The target is the COP-associated protein of Helicobacter pylori.

Target sequence: MKATFQVPSITCNHCVDKIEKFVGEIEGVSFIDVSVEKKSVVVEFDAPATQDLIKEALLDAGQEVV

Starting antibody Fv, numbered sequentially along each chain: VH: QVQLQQSGPRLVRPSQTLSLTCAISGDSISSRLVAWSWIRQSPSRGLEWLGRTFYSSYWRNDYAVSVKSRITVNPDTSRNQFTLQLNSVTPEDTALYYCARISMTSRDYEGNYWGQGTLVTVSS VL: QSALTQPASVSGSPGQSITISCTGTSSGVGSEYPVTWYQQHPDKAPKVLLYYDSYRASGVSSRFSGSKSGNTASLTISGLQAEDQADYHCSSRASRNTYVFGGGTKLTVL

Co-folded model of the target and the binder:
């Protein structure tokens, strides 16, 4: 499964590192692409990961998700 | 510091199975968002990605279409190592084989570590 | 044939700028997926030079730069130096689960 999240609060490479750490801890996540330019996070995942769990991880990383 | 140490025979006869081992130090084979990969290099084909194993809920494997019917990559968590098995080899499989730790994030360039390389010759 | 096409060789004189291209031939290769550039000196494993199209790996000189337009990524080396003589490889995802390398480019510094 693949999901794209719009994350307008991404501003720098430190944000990227934190996003990757928090989302990468979710079991079932297999790829993360964070774009500062596009203000987006693309995640590839399978069960037990879900879009809701990934969104919660983005919020916990201090990000705003549209 | 992450290091990858390769071992295995350097001469394999046609139709046999090529087997190589990559031992990992400075990291765990079960690390998240890290693919334990095999790549080979020959003068005629350049660098060729062969396949990987990684942990995401369970151990997963992905293989290049060109070798998919002949390849197996296995993790060994107890020895912190992974192996390449390539069945039914021909002289076209003669190459310099690398194992590599490759990040599964687009921005983790420091997660890319390569073994020293093993030149494997397939010949009668 | 590789899904990523590079010139087989490029040459330049010290101080010049050169560009190495990496062109994908299918949807998503070289355009949708980030491109990584590797530098490989003789008898050594490749090492990451640029990642995500244009970011330099730690310790890589600002003389190395990358860009991408459409399905073509470009590595530019300015102020060419003798130690830049090496093989250069691009790589990208070929699909969700697979990866591919370009054929490689041998750079000769005259």
């Amino acid at each position: 499964m693949k999901a794209t999240f719009q994350v307008p609060s991404i501003t720098c490479n430190h944000c990227v590192d934190k996003i990757e750490k928090f989302v990468g801890e979710i079991e079932g996540v297999s790829f993360i692409d964070v774009s500062v330019e596009k203000k987006s996070v693309v995640v590839e995942f399978d069960a037990p990961a879900t879009q809701d769990l990934i969104k919660e991880a983005l919020l916990d990383a201090g990000q705003e998700v549209v | 510091q992450v290091q990858l140490q390769q071992s295995g025979p350097r001469l394999v006869r046609p139709s046999q199975t090529l087997s190589l081992t990559c031992a990992i130090s400075g990291d765990s084979i079960s690390s998240r968002l890290v693919a334990w990969s095999w790549i080979r290099q020959s003068p005629s084909r350049g660098l060729e990605w062969l396949g990987r194993t990684f942990y995401s809920s369970y151990w997963r494997n992905d293989y290049a279409v060109s070798v998919k019917s002949r390849i197996t990559v296995n993790p060994d968590t107890s020895r912190n190592q992974f192996t390449l098995q390539l069945n039914s080899v021909t002289p076209e499989d003669t190459a310099l084989y690398y194992c590599a730790r490759i990040s599964m994030t687009s921005r983790d360039y420091e997660g890319n570590y390569w073994g020293q390389g093993t030149l494997v010759t397939v010949s009668s | 044939q590789s899904a990523l096409t590079q010139p087989a060789s490029v040459s330049g004189s010290p101080g010049q700028s050169i560009t190495i291209s990496c062109t994908g031939t299918s949807s998503g290769v070289g355009s949708e997926y980030p491109v990584t550039w590797y530098q490989q000196h003789p008898d050594k494993a490749p090492k990451v030079l640029l990642y995500y199209d244009s970011y330099r790996a730690s310790g890589v000189s600002s003389r190395f730069s990358g860009s991408k337009s459409g399905n073509t990524a470009s590595l530019t080396i300015s102020g060419l130096q003798a130690e830049d003589q090496a093989d250069y490889h691009c790589s990208s995802r070929a699909s969700r689960n697979t990866y591919v390398f370009g054929g490689g480019t041998k750079l000769t510094v005259l």

Every structure here, and every verdict on whether binding rises, falls or holds, is computed rather than measured.

Is it worth making heavy-chain Arg32→His, Leu33→Met and Ser56→Asn with light-chain Arg96→Lys?

Prediction: Not for binding; little change is expected. Met33 keeps leucine's contacts and adds target Phe31, while His32 shifts from target Glu25 to Glu27. Asn56 still hydrogen-bonds to the target backbone at Gly28, though no longer at Val29, and Lys96 still lies against target Glu44. The starting design remains the parent.

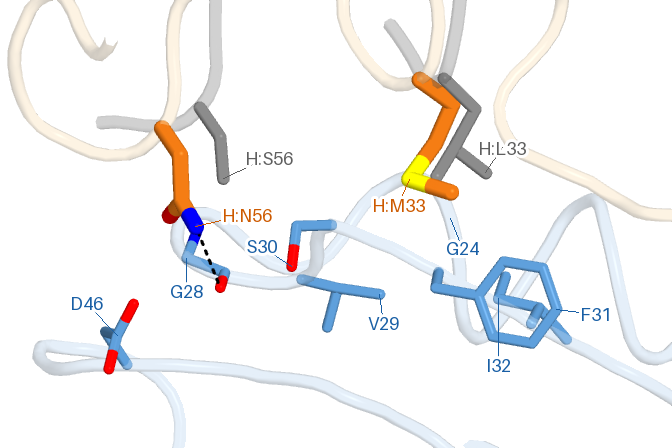
Heavy-chain Leu33→Met and Ser56→Asn (old gray, new orange) with target Gly24 and Gly28 to Ile32 (blue). The close-ups each come from a single predicted structure, whose polar contacts are dashed; some don't hold up in repeat predictions, and the text doesn't count them.

Is heavy-chain Arg32→His, Leu33→Ser and Ser106→Phe an upgrade?

Prediction: No, a downgrade. This candidate cannot be placed reliably on the target. In the parent, Leu33 covers a patch around target Ile32, and Ser106 in CDR-H3 hydrogen-bonds to target Asp33. Shrinking the first and making the second bulky and nonpolar may spoil both fits.

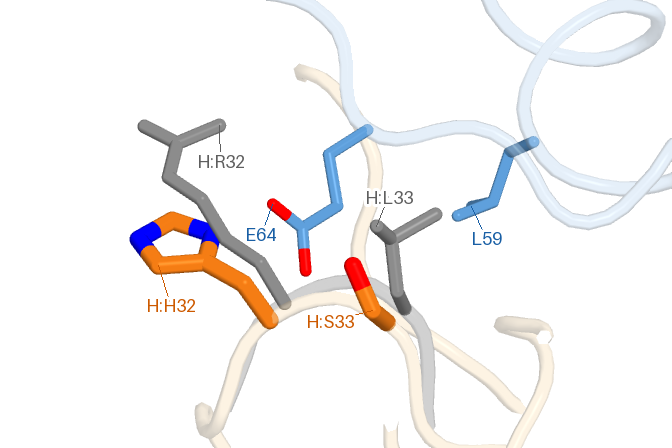
Heavy-chain Leu33→Ser and Arg32→His, parent overlaid, with target Leu59 and Glu64.

True or false: heavy-chain Met104→Arg with light-chain Arg96→Asn strengthens binding?

Prediction: True, modelled binding improves. Arg104 in CDR-H3 keeps the main-chain pairing with target Ile32 and adds a hydrogen bond to the backbone of target Ser30. Asn96 lets go of target Glu44, so that contact seems dispensable. Either mutation could be responsible, and both enter the parent.

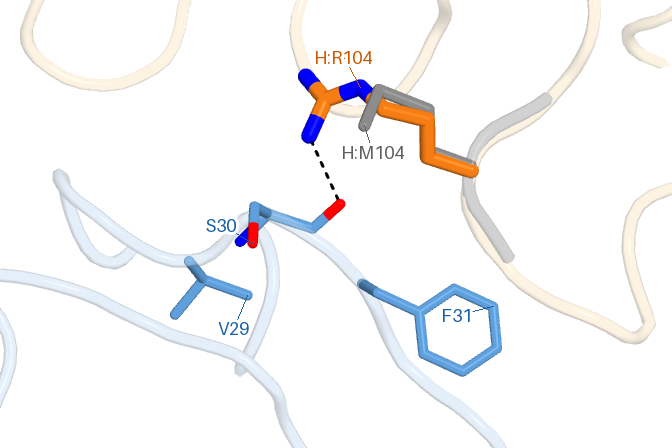
Heavy-chain Met104→Arg with target Val29, Ser30 and Phe31.

Do heavy-chain Phe54→Tyr, Ser56→Ala, Arg60→Lys and Arg104→Ile weaken or strengthen the association?

Prediction: They weaken it. Tyr54 and Lys60 preserve their CDR-H2 contacts, but Ala56 and Ile104 give up hydrogen bonds to the target backbone at Val29 and Ser30, respectively. Heavy-chain Leu33 also leaves target Ile32. The cost may be spread across these losses.

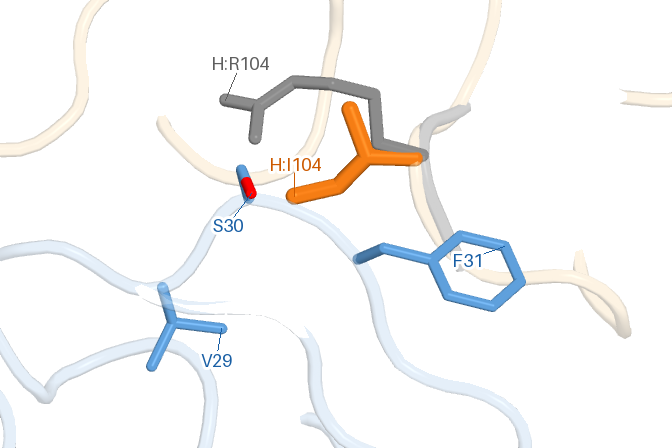
Heavy-chain Arg104→Ile with target Val29, Ser30 and Phe31.

Are heavy-chain Phe54→His, Ser57→Tyr and Thr105→Trp with light-chain Arg93→Ile worth trying?

Prediction: Probably not; binding is expected to fall sharply. No dependable arrangement emerges. Isoleucine cannot replace Arg93's salt bridge to target Glu44, and large rings may crowd the places where Ser57 meets target Glu27 and Thr105 meets target Glu20 and Ile32.

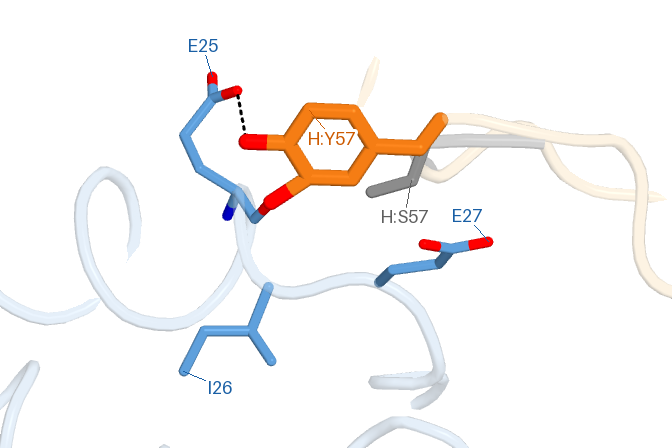
Heavy-chain Ser57→Tyr, parent overlaid, with target Glu25, Ile26 and Glu27.

Is heavy-chain Ser57→Thr with Thr105→Phe an upgrade?

Prediction: No, a large downgrade. The new contacts are uncertain. Phenylalanine may suit the charged target Glu20 poorly, or threonine's extra methyl may disturb Ser57's hydrogen bond to the backbone of target Ala47.

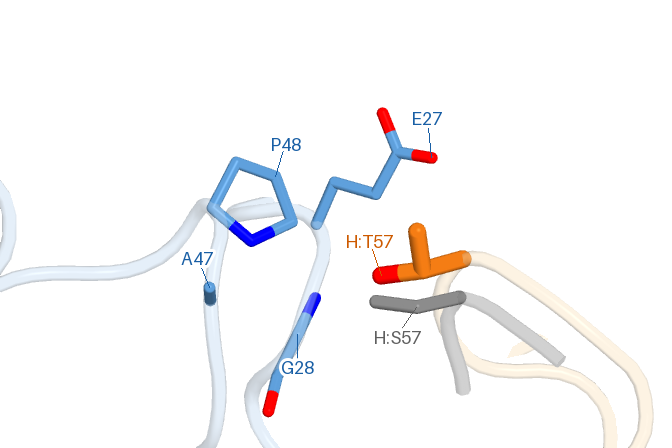
Heavy-chain Ser57→Thr with target Glu27, Gly28, Ala47 and Pro48.

True or false: heavy-chain Arg60→Lys, Arg104→Leu and Asn112→Asp strengthen binding?

Prediction: True, computed binding improves. Lys60 keeps the salt bridge to target Asp46, which now also accepts a hydrogen bond from heavy-chain Tyr58. Leu104 loses arginine's hydrogen bond to target Ser30 but still rests against it, suggesting that nonpolar packing is enough here. Asp112 makes no lasting contact. All three mutations carry forward.

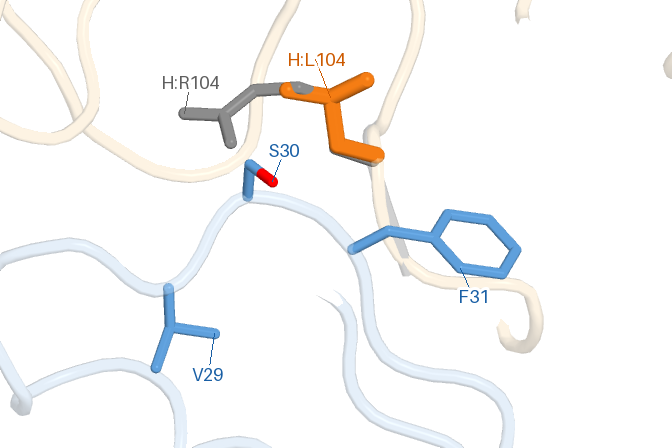
Heavy-chain Arg104→Leu with target Val29, Ser30 and Phe31.

Do heavy-chain Ser56→Ala, Leu104→Gly and Thr105→Ser with light-chain Asn96→Arg weaken or strengthen the association?

Prediction: They weaken it greatly. The complex is too uncertain to read. Trimming positions 104 and 105 removes atoms that lie against target Ser30, Glu20 and Ile32, and flexible glycine may loosen the backbone pairing of CDR-H3.

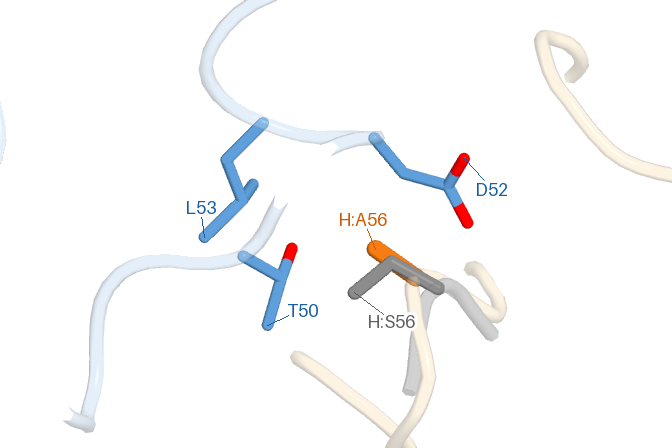
Heavy-chain Ser56→Ala, parent overlaid, with target Thr50, Asp52 and Leu53.

Would heavy-chain Arg32→Tyr, Lys60→Asn and Thr105→Phe with light-chain Arg93→Trp be worthwhile?

Prediction: Probably not; a steep drop in binding is expected. The candidate finds no convincing position. It removes the positive partners of target Asp46 and Glu44 and again puts a ring at 105, any of which could hurt.

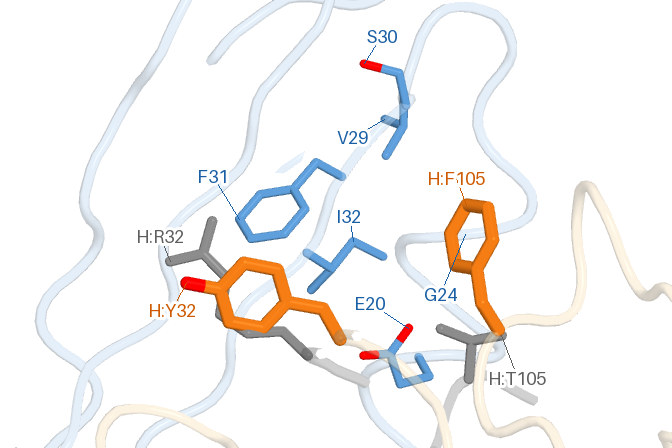
Heavy-chain Thr105→Phe and Arg32→Tyr, parent overlaid, with target Glu20, Gly24 and Ile32.

Is heavy-chain Ser106→Met with light-chain Pro34→His and Tyr99→Ile an upgrade?

Prediction: No, a major downgrade. Met106 touches target Phe31 and Asp33, and its backbone bonds to target Glu20, but serine's hydrogen bonds to target Ile32 and Asp33 disappear. His34 picks up a bond to that aspartate, while Ile99 loses a glancing contact with target Phe31. The broken backbone pairing is a plausible cause.

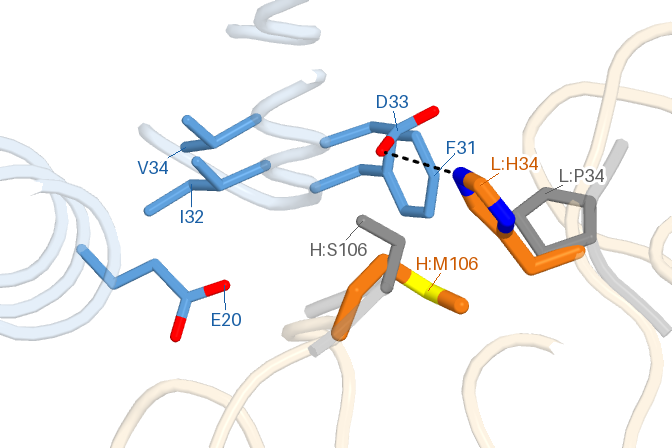
Heavy-chain Ser106→Met and light-chain Pro34→His with target Glu20 and Phe31 to Val34.

True or false: heavy-chain Ser56→Thr and Thr105→Arg with light-chain Gly30→Ile strengthen binding?

Prediction: False; modelled binding gets weaker. Thr56 reaches target Ser30 as well as Gly28, and Arg105 trades contact with target Ile32 for a salt bridge to target Glu20. Ile30 stays off the target, but nearby light-chain Glu32 loses its bridge to target Lys2. These mixed changes leave the decline unexplained.

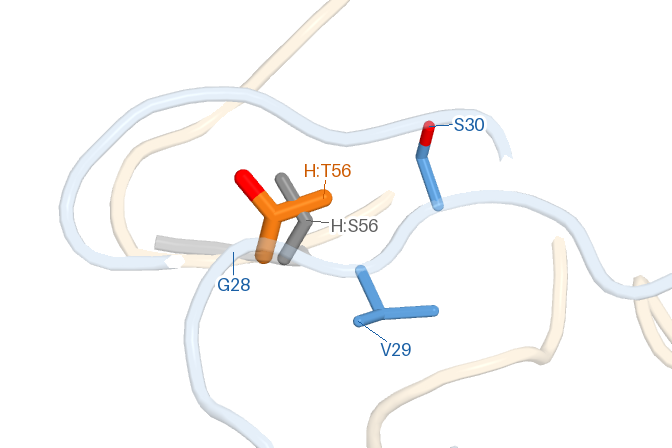
Heavy-chain Ser56→Thr with target Gly28, Val29 and Ser30.

Does heavy-chain Arg32→Asn with light-chain Tyr55→His weaken or strengthen the association?

Prediction: It weakens it. Asn32 bonds to the target backbone at Gly24 instead of Glu25, and the smaller His55 only grazes target Asn13. Heavy-chain Tyr58 also releases target Asp46. Removing a positive charge beside the acidic target Glu25 and Glu27 may contribute.

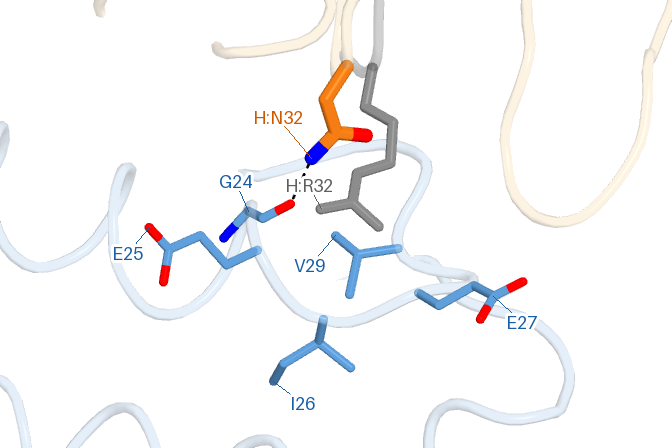
Heavy-chain Arg32→Asn with target Gly24 to Glu27.

Are heavy-chain Ser56→Thr and Thr105→Arg worth making on their own?

Prediction: Probably not; binding is expected to fall. Thr56 again reaches target Ser30, but heavy-chain Phe54 loses that contact. Arg105 leaves target Ile32 and meets target Glu20 without a salt bridge. The pair thus fares poorly even without light-chain Ile30.

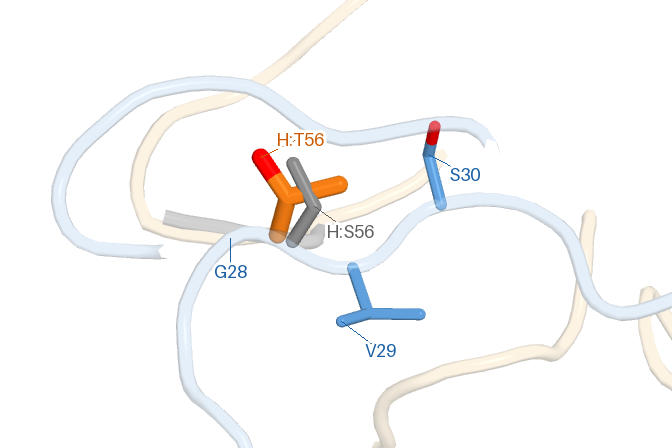
Heavy-chain Ser56→Thr with target Gly28, Val29 and Ser30.

Is heavy-chain Ser56→Thr, Thr105→Arg and Glu110→Tyr with light-chain Asn96→Gly an upgrade?

Prediction: Yes, an upgrade. Thr56 covers target Gly28 and Ser30, Arg105 bridges to target Glu20, and heavy-chain Ser106 and Tyr109 close in on target Phe31. Only Tyr110 and Gly96 separate this candidate from the previous one, so one or both make the difference, although neither holds a target contact. They may reshape the loops, or losing a negative charge may help near this acidic surface. All four mutations join the parent.

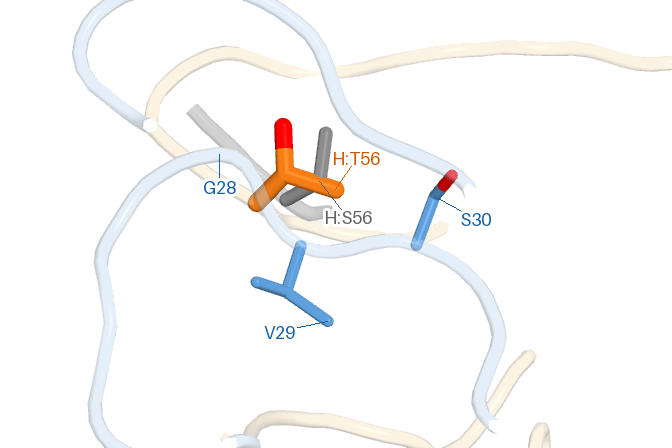
Heavy-chain Ser56→Thr with target Gly28, Val29 and Ser30.

True or false: heavy-chain Leu33→Arg, Lys60→Leu, Leu104→Val and Ser106→Ile strengthen binding?

Prediction: False; computed binding gets much weaker. Without a trustworthy structure, we can only infer why. Arg33 puts charge where leucine meets target Ile32, Leu60 cannot bridge to target Asp46, Val104 has less reach, and Ile106 offers target Asp33 no hydroxyl.

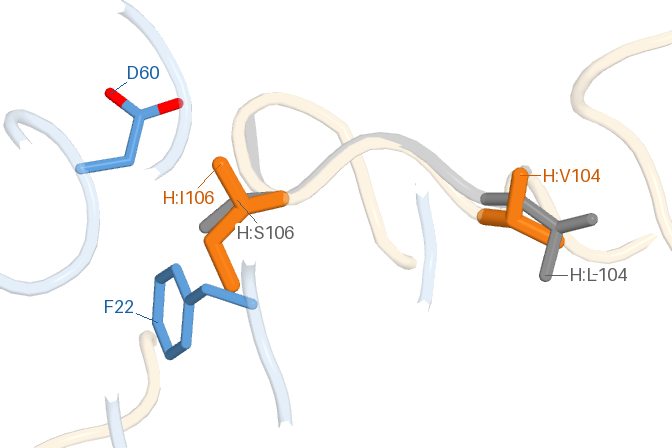
Heavy-chain Ser106→Ile and Leu104→Val, parent overlaid, with target Phe22 and Asp60.

Do heavy-chain Phe54→Tyr, Thr56→Ala, Tyr58→Ser and Leu104→Gly weaken or strengthen the association?

Prediction: They weaken it severely. Tyr54 stays on target Ser30, but Ala56 loses it, and Ser58 falls short of target Asp46. Gly104 keeps its backbone bond to target Ile32 while abandoning target Ser30 and Phe31. Backbone pairing apparently needs side-chain support around it.

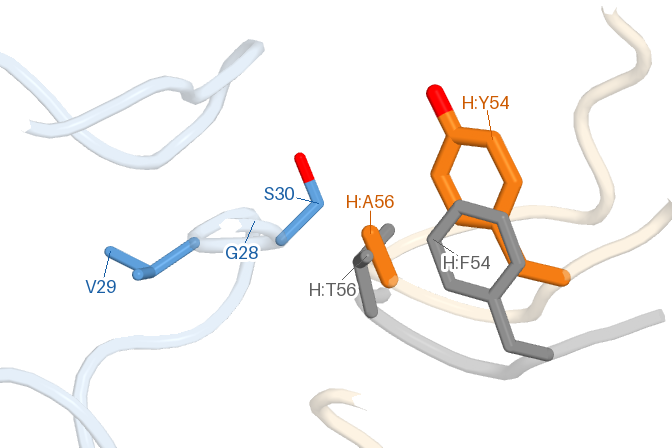
Heavy-chain Thr56→Ala and Phe54→Tyr with target Gly28, Val29 and Ser30.

Is it worth making heavy-chain Phe54→Tyr, Thr56→Ser, Ser57→Ile and Leu104→Met?

Prediction: Probably not; weaker binding is expected. Ser56 keeps its contacts, but Tyr54 and Met104 draw back from target Ser30. Ile57 exchanges a hydrogen bond to target Ala47 for contact with target Pro48. Heavy-chain Tyr58 loses target Asp46, and heavy-chain Asp108 approaches target Glu20, where like charges may repel.

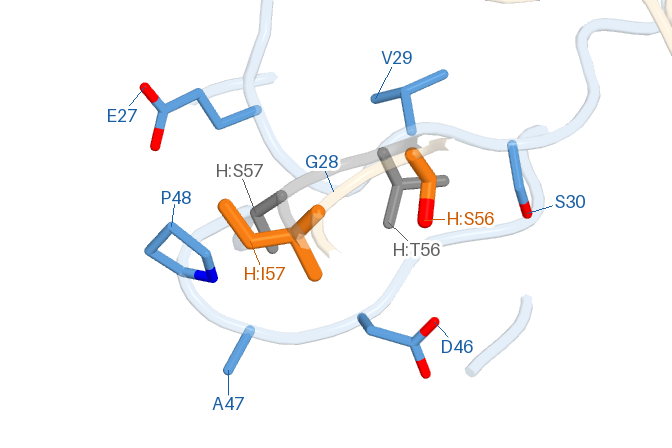
Heavy-chain Thr56→Ser and Ser57→Ile with target Glu27 to Ser30, Ala47 and Pro48.

Is heavy-chain Leu33→His, Ser57→Ile and Arg105→Asn with light-chain Arg93→Val an upgrade?

Prediction: No, a large downgrade. Its placement is unresolved. The arginines that pair with target Glu20 and Glu44 are both gone, probably compounding the loss of Ser57's hydroxyl and Leu33's nonpolar fit.

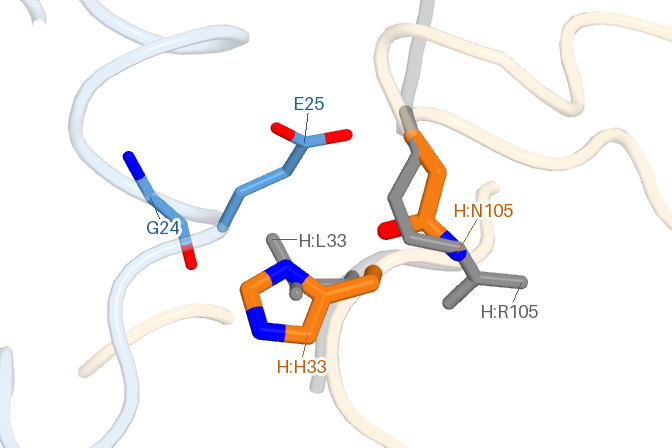
Heavy-chain Leu33→His and Arg105→Asn, parent overlaid, with target Gly24 and Glu25.

The best design is therefore the current parent, predicted to bind far better than the start. It carries heavy-chain Ser56→Thr, Arg60→Lys, Met104→Leu, Thr105→Arg, Glu110→Tyr and Asn112→Asp, with light-chain Arg96→Gly.

Final sequence: VH: QVQLQQSGPRLVRPSQTLSLTCAISGDSISSRLVAWSWIRQSPSRGLEWLGRTFYTSYWKNDYAVSVKSRITVNPDTSRNQFTLQLNSVTPEDTALYYCARISLRSRDYYGDYWGQGTLVTVSS VL: QSALTQPASVSGSPGQSITISCTGTSSGVGSEYPVTWYQQHPDKAPKVLLYYDSYRASGVSSRFSGSKSGNTASLTISGLQAEDQADYHCSSRASGNTYVFGGGTKLTVL

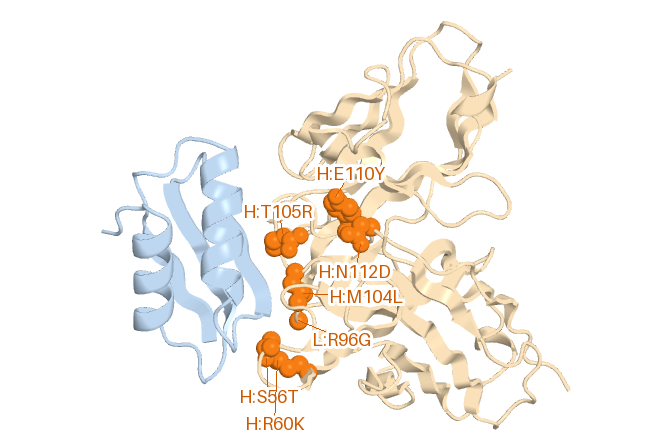
The final complex, with the target pale blue, the binder pale orange and side chains that differ from the start as orange spheres.

So what does this target want? The predictions favor a CDR-H3 that pairs its backbone with the target strand at Ile32, through heavy-chain 104 and 106. Leucine suits 104, covering target Ser30 and Phe31, and a small serine suits 106, bonding to target Asp33. Nonpolar heavy-chain Leu33 and Phe54 fill in alongside, with small hydroxyl-bearing residues at heavy-chain 56 and 57.

Around that core, they favor partners for the target's acids: heavy-chain Arg32 for Glu27, heavy-chain Lys60 and Tyr58 for Asp46, and light-chain Arg93 for Glu44. Heavy-chain Arg105 can serve target Glu20, though it and Thr56 come out ahead only alongside heavy-chain Tyr110 and light-chain Gly96.

They disfavor removing those positive charges and, in the heavy chain, glycine at 104, aromatic rings at 105 and bulky residues at 106. Because every candidate combines mutations, these preferences rest on recurring patterns rather than isolated effects.